# Nanobody variants against an Actinomycetes Rieske domain-containing protein

The target is a Rieske domain-containing protein from Actinomycetes.

Target sequence: MRLPDPLGGGLQEVHVVTFSVAGRNNCAVIAGEPYVYARTDEGSFVMRARCPHRGGPLHLAELAPEGNRLVCPWHERKTSLTRLRQEIPAVRSGDTVTAVFPGLPDAEVCTGHRPLSADLAG

Starting nanobody, numbered sequentially: EVQLVESGGGLVKPGGSLRLSCAASGFTISSYIMAWFRQAPGKEREFVSAILNKNITVYADSVKGRFTISRDNAKNSLYLQMNSLRAEDTAVYYCARDNWKDNNLDPDDIQYWGQGTLVTVSS

Modelled complex:
Amino acid sequence: MRLPDPLGGGLQEVHVVTFSVAGRNNCAVIAGEPYVYARTDEGSFVMRARCPHRGGPLHLAELAPEGNRLVCPWHERKTSLTRLRQEIPAVRSGDTVTAVFPGLPDAEVCTGHRPLSADLAG
Amino acid sequence: EVQLVESGGGLVKPGGSLRLSCAASGFTISSYIMAWFRQAPGKEREFVSAILNKNITVYADSVKGRFTISRDNAKNSLYLQMNSLRAEDTAVYYCARDNWKDNNLDPDDIQYWGQGTLVTVSS
């Protein structure tokens, strides 16, 4: 995993956002992109809520029976858990998670709600 | 074998300072997210601070501005400088490393913890 240096130079801006792991404020939205905290049998991590290719609802995906993959409900496309967990570094404390998102200085940051599939809701 | 050994805890008066150290062996600390957690008596273990690749730092709101996380890659060691200590900072402090598969620090998932070092802030 790799993030820009927030103190160095270039496009080094990051957004540090704290949001809930469940409930009303369980989704961080960064420049219109929603992110949720997934709690799975194979680990917990902040992940994008939309499938990168077609925008399907990755937050509603099921864990593939063989593990290490999420199956997007729209196209049954498998997405690697290893790849997803590497995108956004995060630390959980109790019922909240603090995550570090890359982004431009003027990117909109807000929170909201996204339902999670049973496989992602821990 | 991965080992994390904390030191530097002790008794200090409110307003005082302590510096915690975590000596790491069996891996290169610059390759992993490293963090401090703490557990006060009767409470759940809580996040204090983390340092990511490229030295991006994150702090819990309760310690922001008072605590500074850092690491020395040459000594393979993680540090927590604690200033302006308060009674509520009293806890056992733990050094932690992410699991490489998780790329996140969730205390319920973490496999690599130090033994802890006790910090007592008391008059």

All structures and outcomes here are computed predictions, untested by experiment.

## D106Q

Binder D106, in CDR3, forms a salt bridge with target R92, hydrogen-bonds to target Y37 and rests against target S44. Our model suggests that D106Q hinders recognition of the target. Glutamine keeps the hydrogen bond but cannot form the salt bridge, and binder P107 and D108 also lose hold of target R92. The negative charge probably anchors this stretch of the loop.

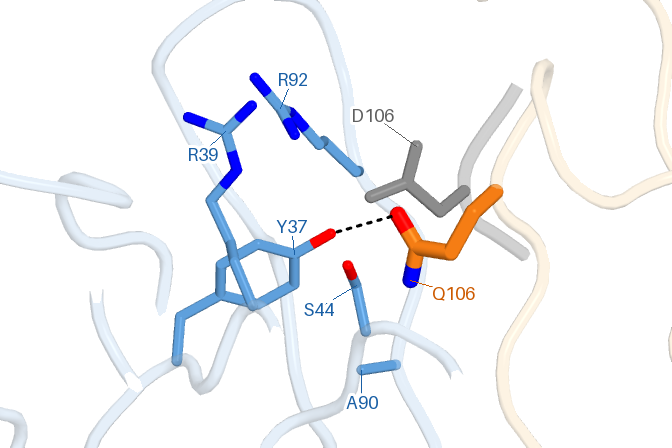
D106Q near target Y37 and R92, with the old side chain gray, the new one orange and target residues blue. In every panel, a dashed line is a polar contact in that particular model; the description keeps to bonds found in a majority of the models.

## D106W

Tryptophan replaces the same aspartate, the partner of target Y37 and R92. The D106W variant is predicted to bind far worse than the starting design. No reliable binding arrangement emerges, plausibly because added bulk compounds the loss of charge.

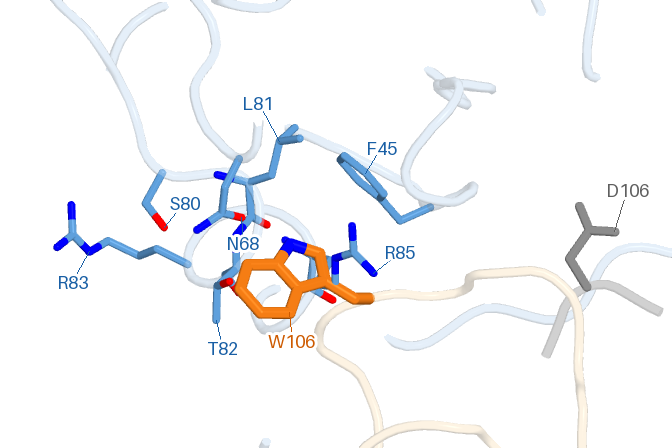
D106W laid onto the starting design's pose, with target F45, R83 and R85.

## W100D

Binder W100, in CDR3, has no stable contact with the target. The W100D variant's predicted affinity rises above that of the starting design, making it the incumbent, or best design so far. The aspartate only grazes target Q86, but binder N104 gains hydrogen bonds to target Y37 and the target S44 backbone, while binder D106 eases away from that serine. The benefit may therefore come indirectly, through loop shape.

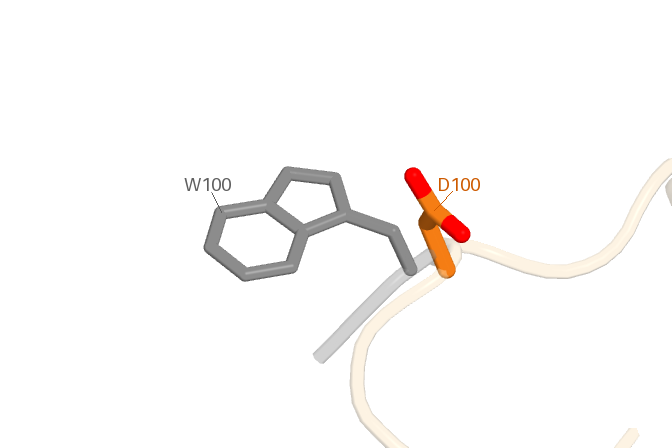
W100D, with no target residue close enough to draw.

## L105F

Binder L105, in CDR3, lies against target V91, and its backbone hydrogen-bonds to the backbones of target A90 and R92. If L105F is made, the binder is expected to bind worse. Phenylalanine preserves these contacts, and binder D102 settles against target R85, but binder N104 and D109 lose hydrogen bonds to target Y37 and S44, respectively. The larger ring seems to fit at its neighbours' expense.

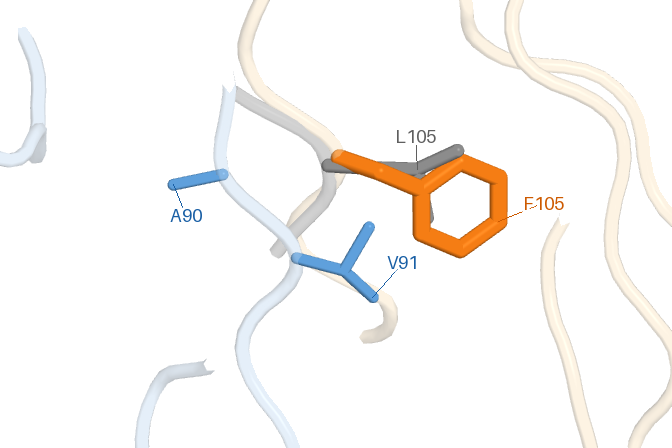
L105F beside target A90 and V91.

## N104Y

Binder N104, in CDR3, nestles among target Y37, S44, F45 and A90, hydrogen-bonding to the tyrosine and the serine backbone. Our model suggests that N104Y severely hinders recognition. The new ring still bonds to target Y37 and reaches target R92, but the backbone bond disappears, as do hydrogen bonds from binder D106 and D109. A large residue here probably disrupts the surrounding polar network.

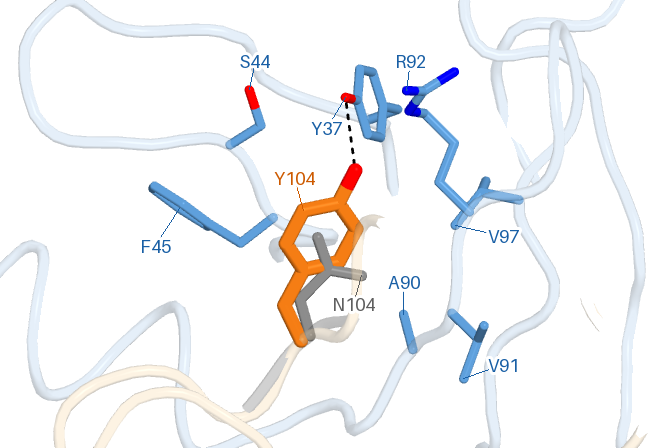
N104Y among target Y37, S44, F45, A90 and R92.

## L105R

Arginine replaces the binder leucine that covers target V91. The L105R variant is predicted to bind far worse than the incumbent. It cannot be placed on the target with confidence, likely because a long, charged side chain suits this compact hydrophobic contact poorly.

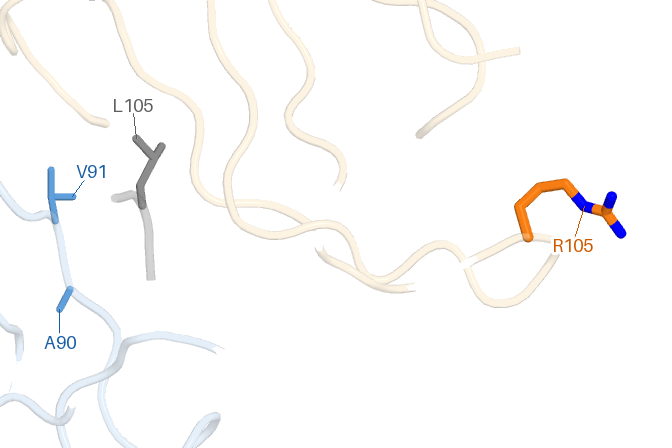
L105R laid onto the incumbent's pose, beside target A90 and V91.

## A50R

Binder A50, in CDR2, makes only glancing contact with target V91. The A50R variant's predicted affinity sinks far below the incumbent's. The model finds no convincing complex, suggesting that this spot has little room for a large, charged residue.

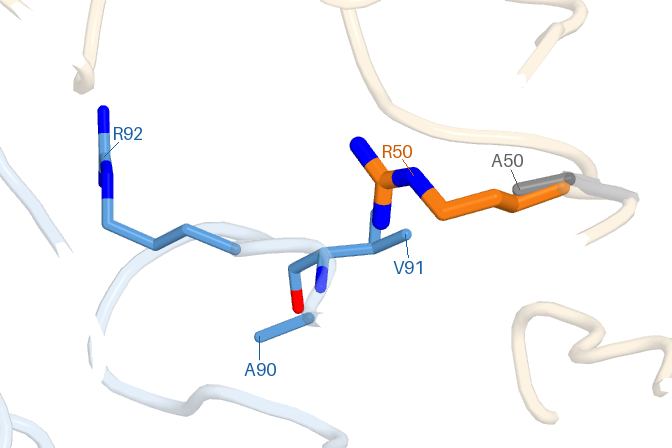
A50R laid onto the incumbent's pose, near target A90, V91 and R92.

## N104K

Lysine replaces the binder asparagine that links target Y37 and S44. If N104K is made, the binder is expected to bind far worse. Lysine keeps its contacts with target S44 but loses target Y37, F45 and A90. A long amine side chain apparently cannot replace a short amide that both donates and accepts hydrogen bonds.

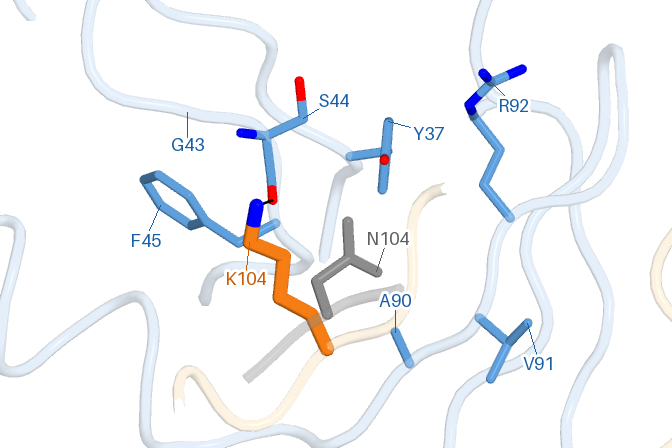
N104K with target Y37, S44, F45 and A90.

## I110V

Binder I110, in CDR3, does not consistently touch the target. Our model suggests that I110V enhances recognition, and it joins W100D in the incumbent. Valine makes no lasting contact either, but binder K101 now leans on target R85, and binder D106 returns to target S44. The smaller side chain may help the loop settle.

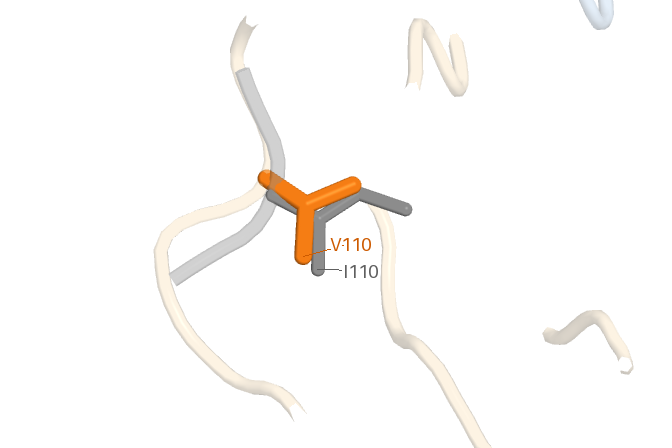
I110V, with no target residue near enough to show.

## D108L

Binder D108, in CDR3, forms salt bridges with target R39 and R92. The D108L variant is predicted to bind about as well as the incumbent and is not carried forward. Leucine gives up both bridges and merely brushes target R92. These charge pairs seem to add little, perhaps because water competes for them.

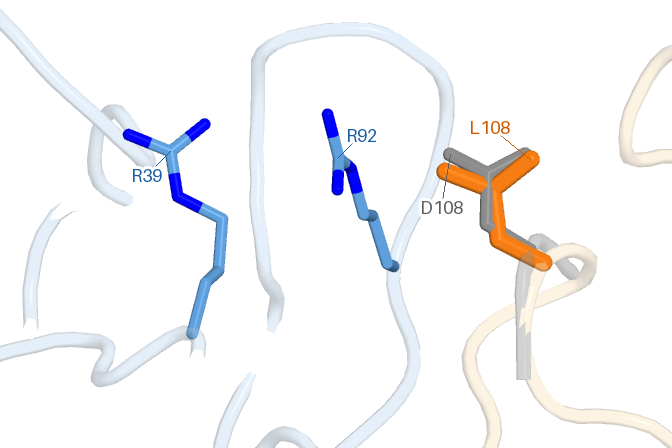
D108L near target R39 and R92.

## N103F

Binder N103, in CDR3, hydrogen-bonds to target R2 and the target Q86 backbone, touches target P89 and pairs its backbone with target A90. The N103F variant's computed affinity falls far below the incumbent's. Of those partners, only target P89 and A90 remain. The binder shifts, and its N104 trades target Y37 for new backbone bonds. The amide at position 103 probably helps hold the loop in register.

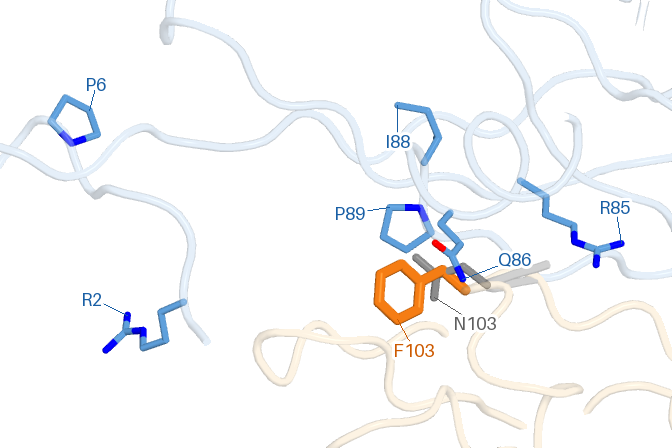
N103F with target R2, Q86 and P89.

## K101L

Binder K101, in CDR3, lies along target R85, and its backbone hydrogen-bonds to target Q86. If K101L is made, the binder is expected to bind worse. Leucine retains the backbone bond but leaves target R85, and binder N104 again swaps target Y37 for backbone partners. Lysine's unbranched chain may fit alongside the arginine better, despite their like charges.

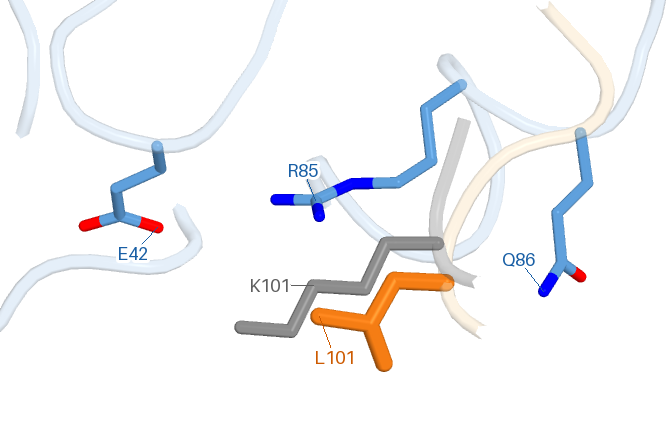
K101L near target R85 and Q86.

## N104R

Arginine replaces binder N104 in its niche among target Y37, S44, F45 and A90. Our model suggests that N104R greatly hinders recognition. The arginine loses target Y37 and brings positive charge close to target R85. Repulsion may contribute, but tyrosine and lysine also fare badly here, so excess size is the likelier common cause.

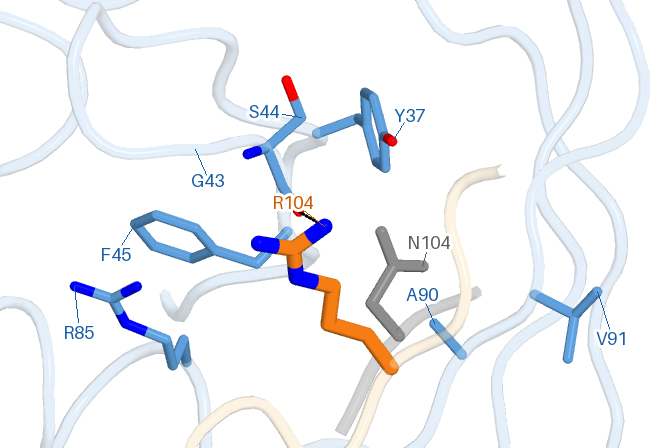
N104R among target Y37, S44, F45 and R85.

## S31E

Binder S31, in CDR1, hydrogen-bonds through its backbone to target R2. The S31E variant is predicted to bind about as well as the incumbent, which stays unchanged. Glutamate finds no stable partner, implying that the original bond is dispensable.

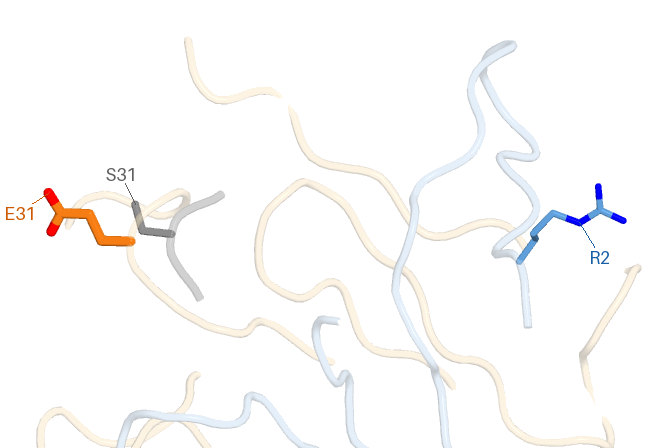
S31E near target R2.

## I33L

Binder I33, in CDR1, rests on target P89. The I33L variant's modelled affinity stays roughly level with the incumbent's, and isoleucine is retained. Leucine makes the same contact, so the proline appears to accept either hydrophobic shape.

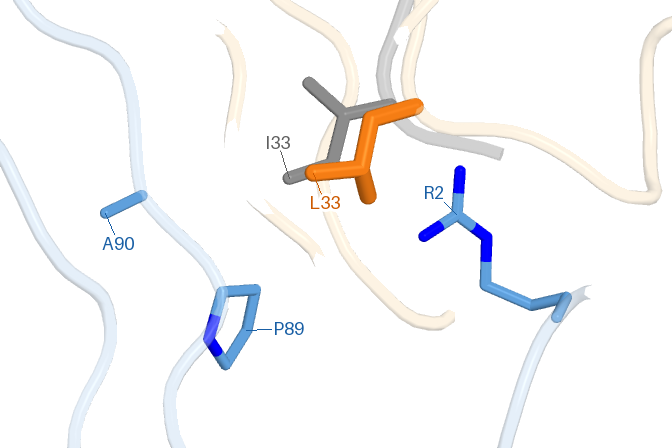
I33L with target R2, P89 and A90.

## D98Q

Binder D98, in CDR3, forms a salt bridge with target R2. If D98Q is made, the binder is expected to bind better, and the mutation is kept. Glutamine has no persistent target contact, and binder D102 loses its contact with target F45. These changes do not explain the gain.

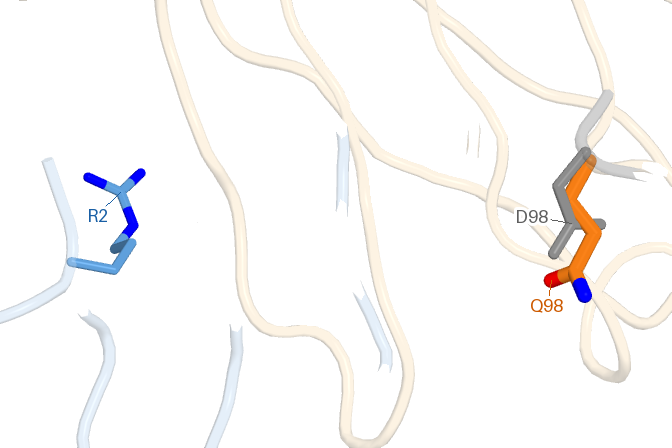
D98Q near target R2.

## W100D, I110V and D98Q together

The best design carries these three mutations and is predicted to bind far better than the start, with a confidently modelled interface.

Final sequence: EVQLVESGGGLVKPGGSLRLSCAASGFTISSYIMAWFRQAPGKEREFVSAILNKNITVYADSVKGRFTISRDNAKNSLYLQMNSLRAEDTAVYYCARQNDKDNNLDPDDVQYWGQGTLVTVSS

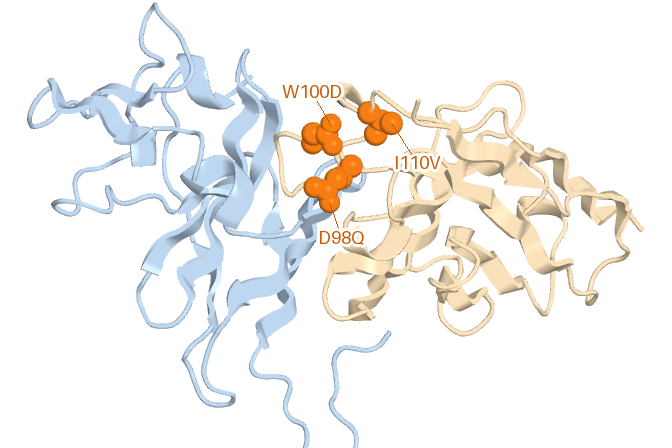
The final complex, with the target pale blue, the binder pale orange and the side chains changed by D98Q, W100D and I110V as orange spheres.

## What the predictions favor

Binder residues 101 to 106 carry the core of the interface. The predictions favor lysine at 101 against target R85, and short amides at 103 and 104 to bond with target Q86, Y37 and S44. They also favor leucine at 105 over target V91, and aspartate at 106 to pair with target R92. Binder I33, F47, A50, L52 and V58 add hydrophobic cover over target P89 and V91, with alanine preferred to arginine at 50.

Beside this core, glutamine at 98, aspartate at 100 and valine at 110 are favored despite little direct contact, while positions 31, 33 and 108 tolerate the mutations tried. The changes to avoid are aromatic rings at 103 to 106, long positive side chains at 50, 104 or 105, leucine at 101, and loss of the negative charge at 106.